# A minibinder at the strand edge of dynein light chain

The target is dynein light chain from Heterotrichida: MMDSESDSEENKQSSSKEDMKNARIHSSDFSKAMEAKAVKYSMEAMGKGKMDKDCASYIKSKVDNDPEFNDGSIGAWQVIVGKSFAASLTYHTNFMMFFDLIKQRRTILIFKTQ

The starting design is a 77-residue minibinder: SLYIEFRPLRDLAEARRVAAELAREHPDFDVTASELPPGEDIASFLADLTEQPDVVKVIVSPSAGGGPPVAVVLRRR

Structure prediction before any mutation:
């Protein structure tokens, strides 16, 4: 596409490392690759000046359309964004990540129910 | 600081039963049970609750027995 951006992959990996310094993970069933993407999508959402509900919708859309999050299993992704909250899940699920974005002072929960 | 519990609730009748029990156990709180409004997703509903300082807990069932999601909300009086 644009020739001037041929090395953006190195920037993305370096940016991913920096992004993870901004994350405080409370609990996660995600792979390290999935965690990095979850944090990246969450920071993208908040960089656009969205309300919390709009950030949640943005993150859900990105996750719904990412093949790494969608291996054919049944269920729907749910995303909650807020200033500060605690959460517990009575559902048996293997697909959840609960974390803070430190600079943004926001808490994010991403999960998929069976 | 809101506490969110995701729990399977069969329908609004079960949510109302849970709300009545919680109201008896916690007389200092107003406890309500409801179905989520038509067209409103759970993420939007919960995000709005995190902005309300009097809301201390919500129990939500994202998928309830073929019906809309249901919630039980505990508010300080």
């Amino acid at each position: 596409m644009m020739d001037s951006e041929s090395d953006s992959e190195e920037n993305k990996q370096s940016s991913s490392k920096e992004d993870m310094k901004n994350a405080r993970i409370h609990s996660s069933d995600f792979s390290k690759a999935m965690e990095a993407k979850a944090v990246k999508y969450s920071m993208e959402a908040m960089g656009k000046g969205k309300m919390d509900k709009d950030c949640a919708s943005y993150i859900k859309s990105k996750v719904d359309n990412d093949p790494e999050f969608n291996d054919g299993s049944i269920g729907a992704w749910q995303v909650i964004v807020g200033k500060s909250f605690a959460a517990s899940l009575t559902y048996h699920t293997n697909f959840m990540m609960f974390f803070d974005l430190i600079k943004q002072r926001r808490t994010i929960l991403i999960f998929k129910t069976q | 600081s809101l506490y969110i519990e995701f729990r399977p609730l069969r329908d609004l009748a079960e949510a109302r039963r849970v709300a009545a029990e919680l109201a008896r156990e916690h007389p200092d709180f107003d406890v309500t049970a409801s179905e989520l409004p038509p067209g409103e997703d759970i993420a939007s509903f919960l995000a709005d609750l995190t902005e309300q300082p009097d809301v201390v807990k919500v129990i939500v069932s994202p998928s309830a027995g073929g019906g809309p999601p249901v919630a039980v909300v505990l508010r300080r009086r």

The binder's first strand pairs with the target backbone at A86, S88 and T90, setting binder F6 against target I80, L89, Y91, L109 and F111. The binder's second helix lies by target D52 and K53, while its third strand and the following loop meet target Y91. Below, residues belong to the binder unless labelled as the target's.

All structures and effects on binding described here come from computational prediction, not from laboratory measurement.

## The loop, first strand and second helix

P62V is predicted to make the binder superior to the starting design. Proline only rests against target Y91. Valine keeps that contact, reaches target F111 and adds a backbone hydrogen bond to target Y91, perhaps because the backbone is freed from proline's ring. This variant becomes the working design, the base for further mutations.

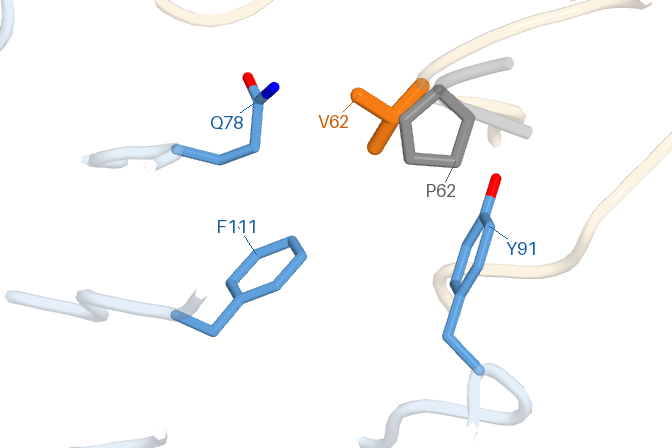
P62V beside target Q78, Y91 and F111, with the old side chain gray, the new one orange and target residues blue. In every panel, a dashed line is a polar contact in that particular model; some don't hold up in repeat predictions, and the text doesn't count them.

L2I+I4V+A43S+A47S seems favorable to modelled binding and is carried forward. The strand mutations preserve the backbone pairing. On the helix, two marginal alanines become hydrogen-bonding serines: S43 bonds to the backbone of target V81, and S47 to target D52. These hydroxyls plausibly help, although the step isolates no single mutation.

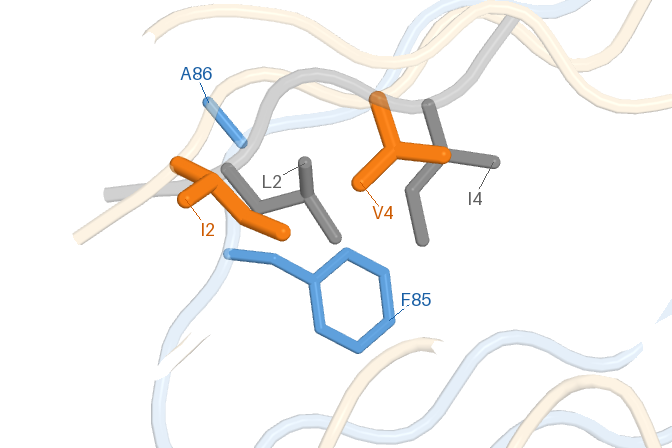
I4V and L2I beside target F85 and A86.

## The hydrophobic patch around target L89

When I2L+F6M+S61D is introduced, the predicted complex is about as tight as before, so the working design stays. In a shifted pose, methionine keeps target L89 and L109 and gains F111, but gives up the ring's contacts with target I80, A87 and Y91. D61 hydrogen-bonds to target Y91 as serine does.

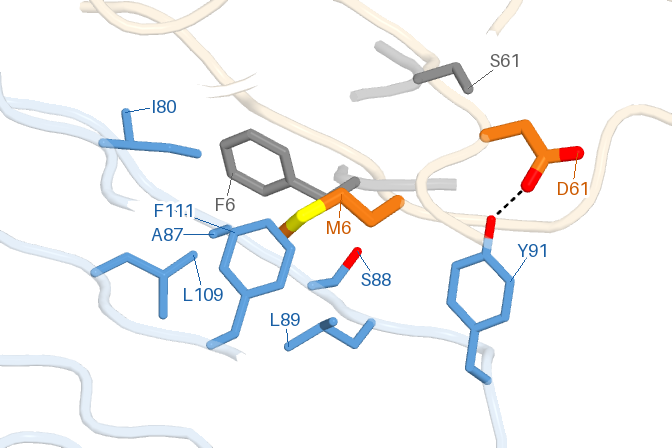
F6M and S61D with target I80, L89, Y91, L109 and F111.

Under F6M+P8Q+S61N, the interface is expected to become far weaker. The pose moves, Q8 lacks proline's contact with target T90, M6 loses its backbone pairing with that residue, and N61 drops the hydrogen bond to target Y91. Since F6M is tolerated in the previous step, its companions are the likelier causes.

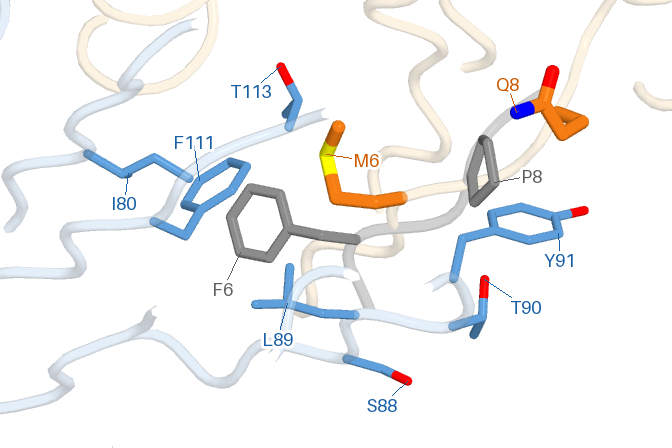
F6M and P8Q with target L89, T90, Y91 and F111.

F6P makes the binder far inferior to the working design in predicted binding. Proline has no amide hydrogen to offer a neighboring strand, which probably explains the lost pairing with target S88 and T90. The binder repositions, with V58 and V60 now pairing with target A86 and S88.

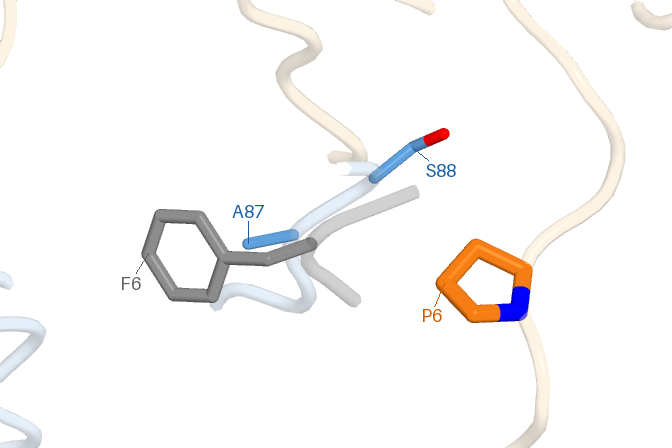
F6P near target A87 and S88, with the old binder laid onto the new pose.

## The first strand and the contacts around target Y91

Y3R+E51K+V62L appears unfavorable to computed binding. Tyrosine lies against target A86 and A87 and hydrogen-bonds to target S88, whereas arginine only grazes target A86. K51 finds no steady partner, and L62 loses valine's contact with target Q78. Losing the tyrosine may matter, but the three effects are mixed.

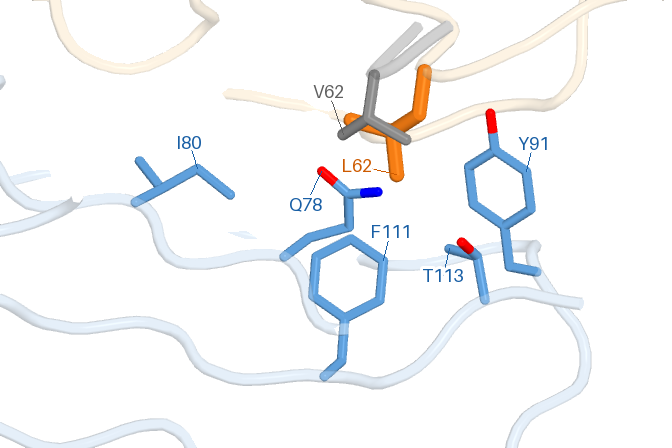
V62L among target Q78, Y91 and F111.

With S1V+S61N+V62T, the predicted complex is far weaker. The original residues touch target S84, Q78, Y91 and F111, but the variant cannot be placed reliably, so no new contacts explain the result. S61N has now featured in two large setbacks, though never alone.

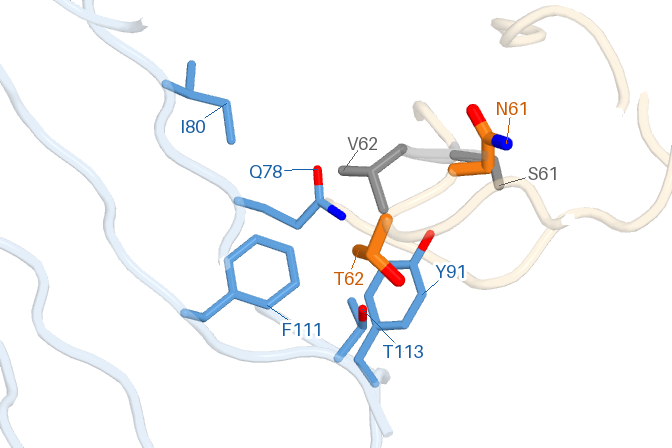
V62T and S61N near target Q78, Y91 and F111, with the variant laid onto the earlier design's pose.

Under S1Y+Y3K+V4T, the modelled interface becomes much weaker. Y1 touches target A86 instead of S84, and K3 loses nearly all of tyrosine's contacts. T4 keeps the backbone pairing but leaves target F85, whose ring is probably a poor neighbor for a hydroxyl.

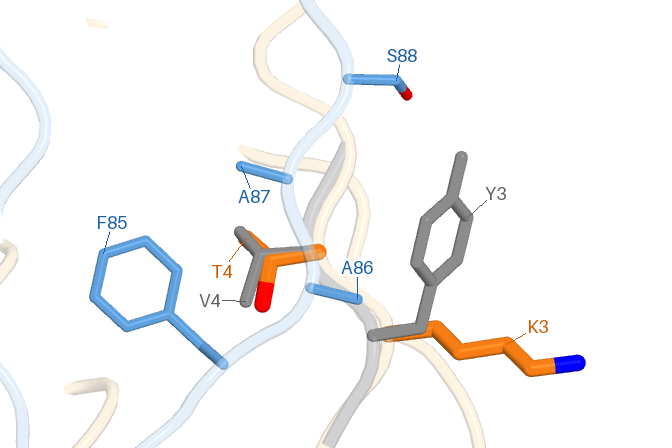
V4T and Y3K along target F85, A86, A87 and S88.

V4I alone is predicted to leave the binder inferior to the working design. Both side chains touch target F85, and the pairing holds. Elsewhere, F6 trades target A87 for F111, and the S43 hydrogen bond moves from target V81 to V79. These rearrangements do not clearly explain the loss.

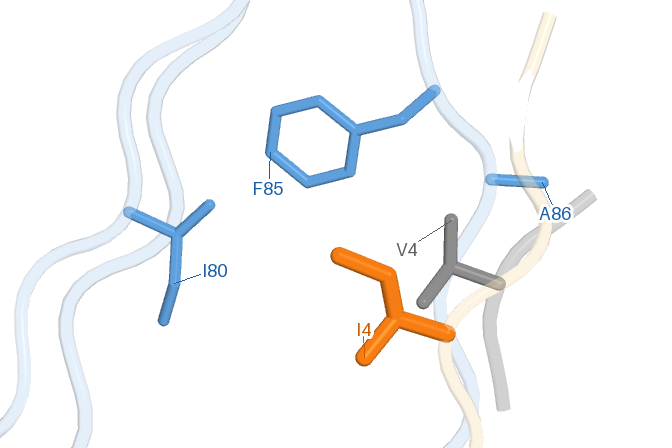
V4I beside target I80, F85 and A86.

Y3K by itself seems strongly unfavorable to predicted binding. Lysine merely brushes target S88, the pose shifts, and V4 loses both target F85 and its pairing with target A86. The tyrosine's ring and hydroxyl may hold the strand in place as a flexible, charged chain cannot, which also fits the earlier steps containing Y3R or Y3K.

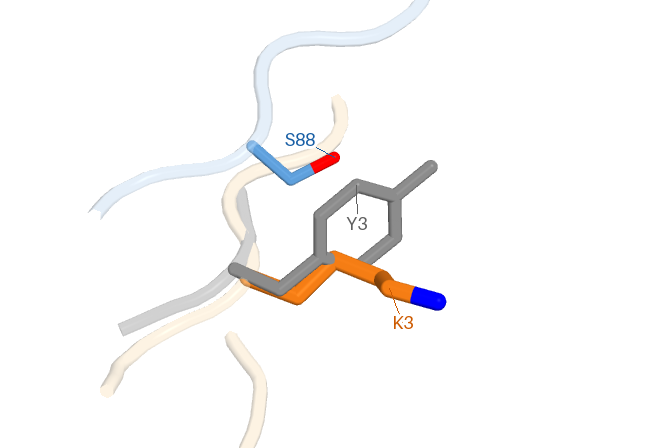
Y3K near target S88, with the old binder laid onto the new pose.

## Where strand and helix flank target I80

When I2A+F6L+S43A is introduced, the computed complex is far weaker. Leucine retains target L89 and Y91 and gains F111, but misses target I80, A87 and L109. A43 lacks the hydroxyl that bonds to target V81, while A2 keeps its backbone pairing. Lost packing and the lost bond could both contribute.

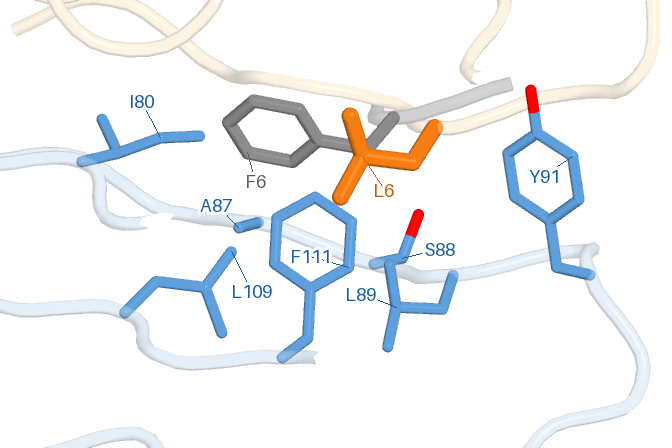
F6L among target I80, A87, L89, Y91, L109 and F111.

Under V4I+S43G+S61D, the interface is predicted to become stronger, and all three mutations enter the working design. I4 still touches target F85, while G43 and D61 give up the serines' hydrogen bonds. Elsewhere, S44 gains a bond to target S57, and I2 meets target F85. Glycine may let the helix settle differently. Because V4I alone is unfavorable, the gain seems to depend on one or both of its companions.

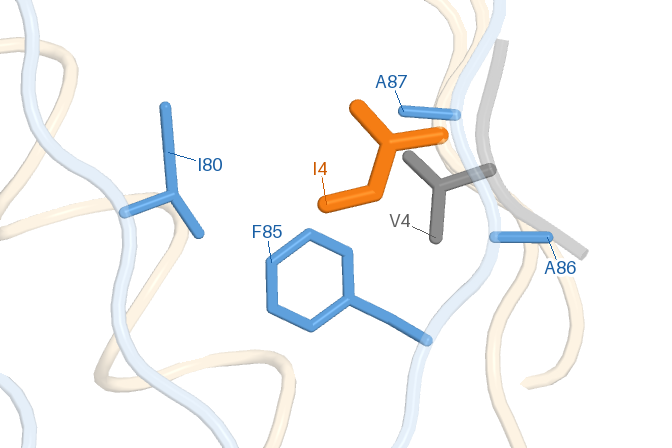
V4I with target I80, F85, A86 and A87.

E5D+F6M+E51D is expected to make the binder superior to the working design, and it is kept. M6 holds target I80, L89 and F111 but releases Y91 and L109, and the binder's I4 now reaches target I80. D5 stays peripheral, and D51 remains near the like charge of target D52. Flexible methionine may suit the larger I4, but the contacts single out no cause.

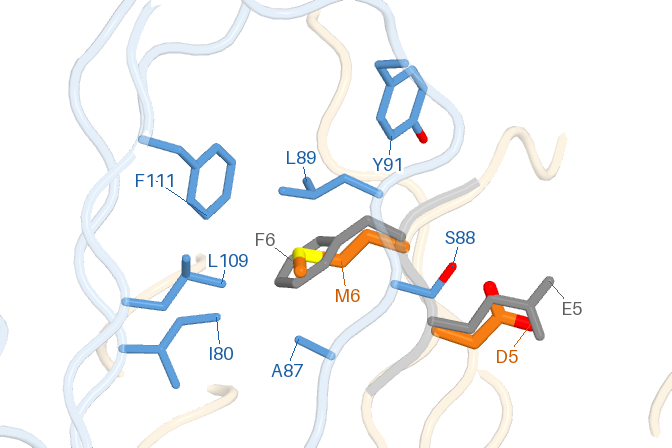
F6M and E5D with target I80, S88, L89 and F111.

M6V seems inconsequential for modelled binding, so methionine stays. Valine keeps the backbone pairing and target L89 and F111, exchanging target I80 for Y91. A smaller hydrophobic residue well suited to strands apparently suffices in this setting.

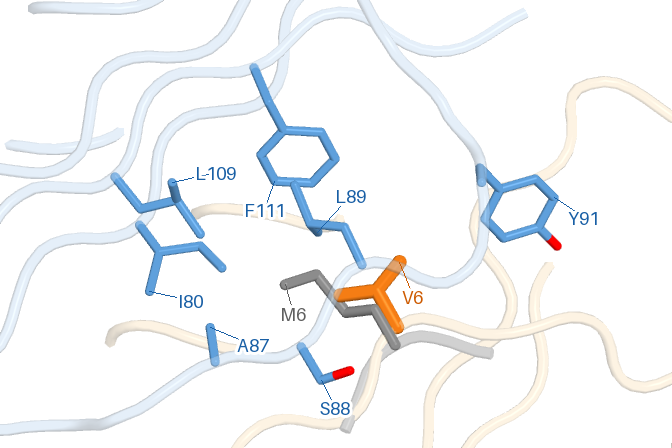
M6V among target I80, L89, Y91 and F111.

## The helix face and the end of the first strand

With S44P, the predicted complex is weaker. Serine hydrogen-bonds to target S57 and the backbone of target K53. Proline makes neither bond and only skims that surface, which likely accounts for the decline.

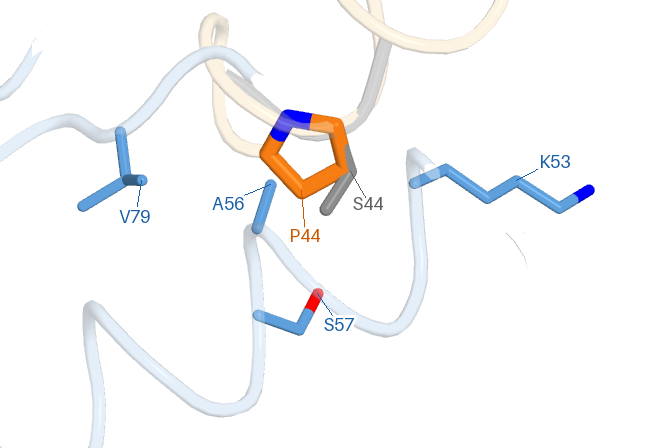
S44P facing target K53, A56, S57 and V79.

Under R7L, the computed interface is neither clearly stronger nor weaker, and arginine stays. Both residues make a backbone hydrogen bond to target Y91, suggesting that the side chain matters little here.

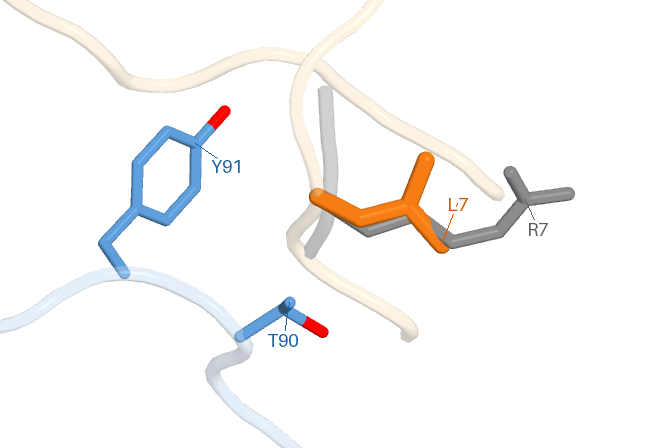
R7L beside target T90 and Y91.

I2V+G43S+L46Y makes the binder far inferior to the working design in predicted binding. S43 adds hydrogen bonds to target Q78 and V79, and Y46 touches target I80 as leucine does. However, V2 loses target F85, I4 and M6 lose target I80, and M6 no longer pairs with target S88. Extra bulk on the helix may disturb the strand's fit.

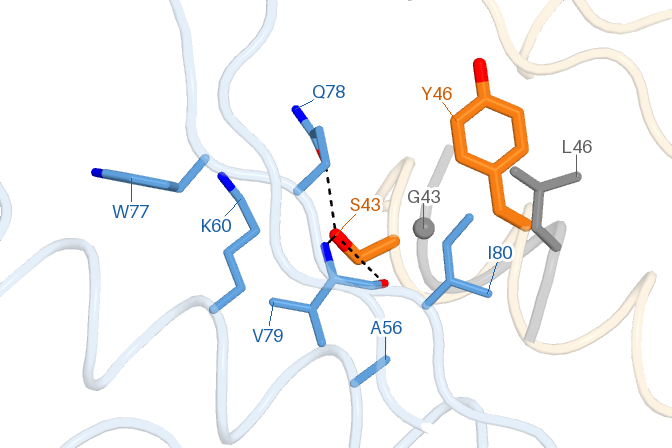
G43S and L46Y with target A56, Q78, V79 and I80.

## The whole interface

The best design overall comes from the E5D+F6M+E51D step. It is predicted to bind far better than the starting design, with a confidently modelled interface, and differs from it by L2I+E5D+F6M+A43G+A47S+E51D+S61D+P62V.

Its sequence is: SIYIDMRPLRDLAEARRVAAELAREHPDFDVTASELPPGEDIGSFLSDLTDQPDVVKVIVDVSAGGGPPVAVVLRRR

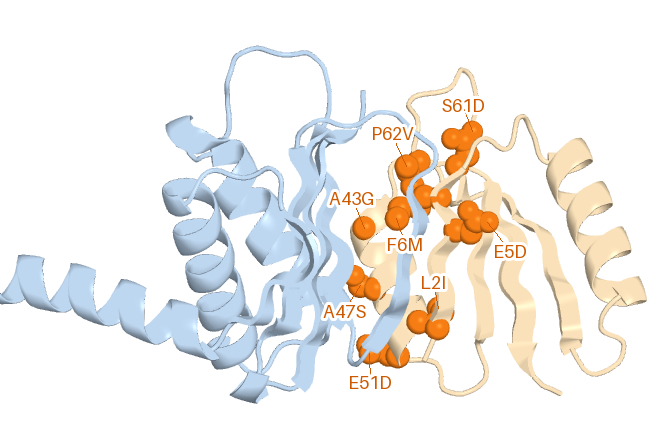
The final complex, with the target pale blue, the binder pale orange and side chains that differ from the start as orange spheres.

The predictions favor a binder strand that pairs with target A86, S88 and T90. Along it, they prefer tyrosine at position 3, a branched hydrophobic residue at 4 against target F85, and a hydrophobic residue at 6 against target L89. The best sizes at 4 and 6 appear to depend on the surrounding residues.

On the helix, they favor small residues: hydrogen-bonding serines at 44 and 47, and glycine at 43 in the company of I4 and D61. Near target Y91, they favor valine at 62 and accept serine or aspartate at 61.

They argue against proline at 6 or 44 and lysine at 3. Arginine at 3, threonine at 4, asparagine at 61 and added helix bulk also look risky, although that evidence comes only from combined mutations.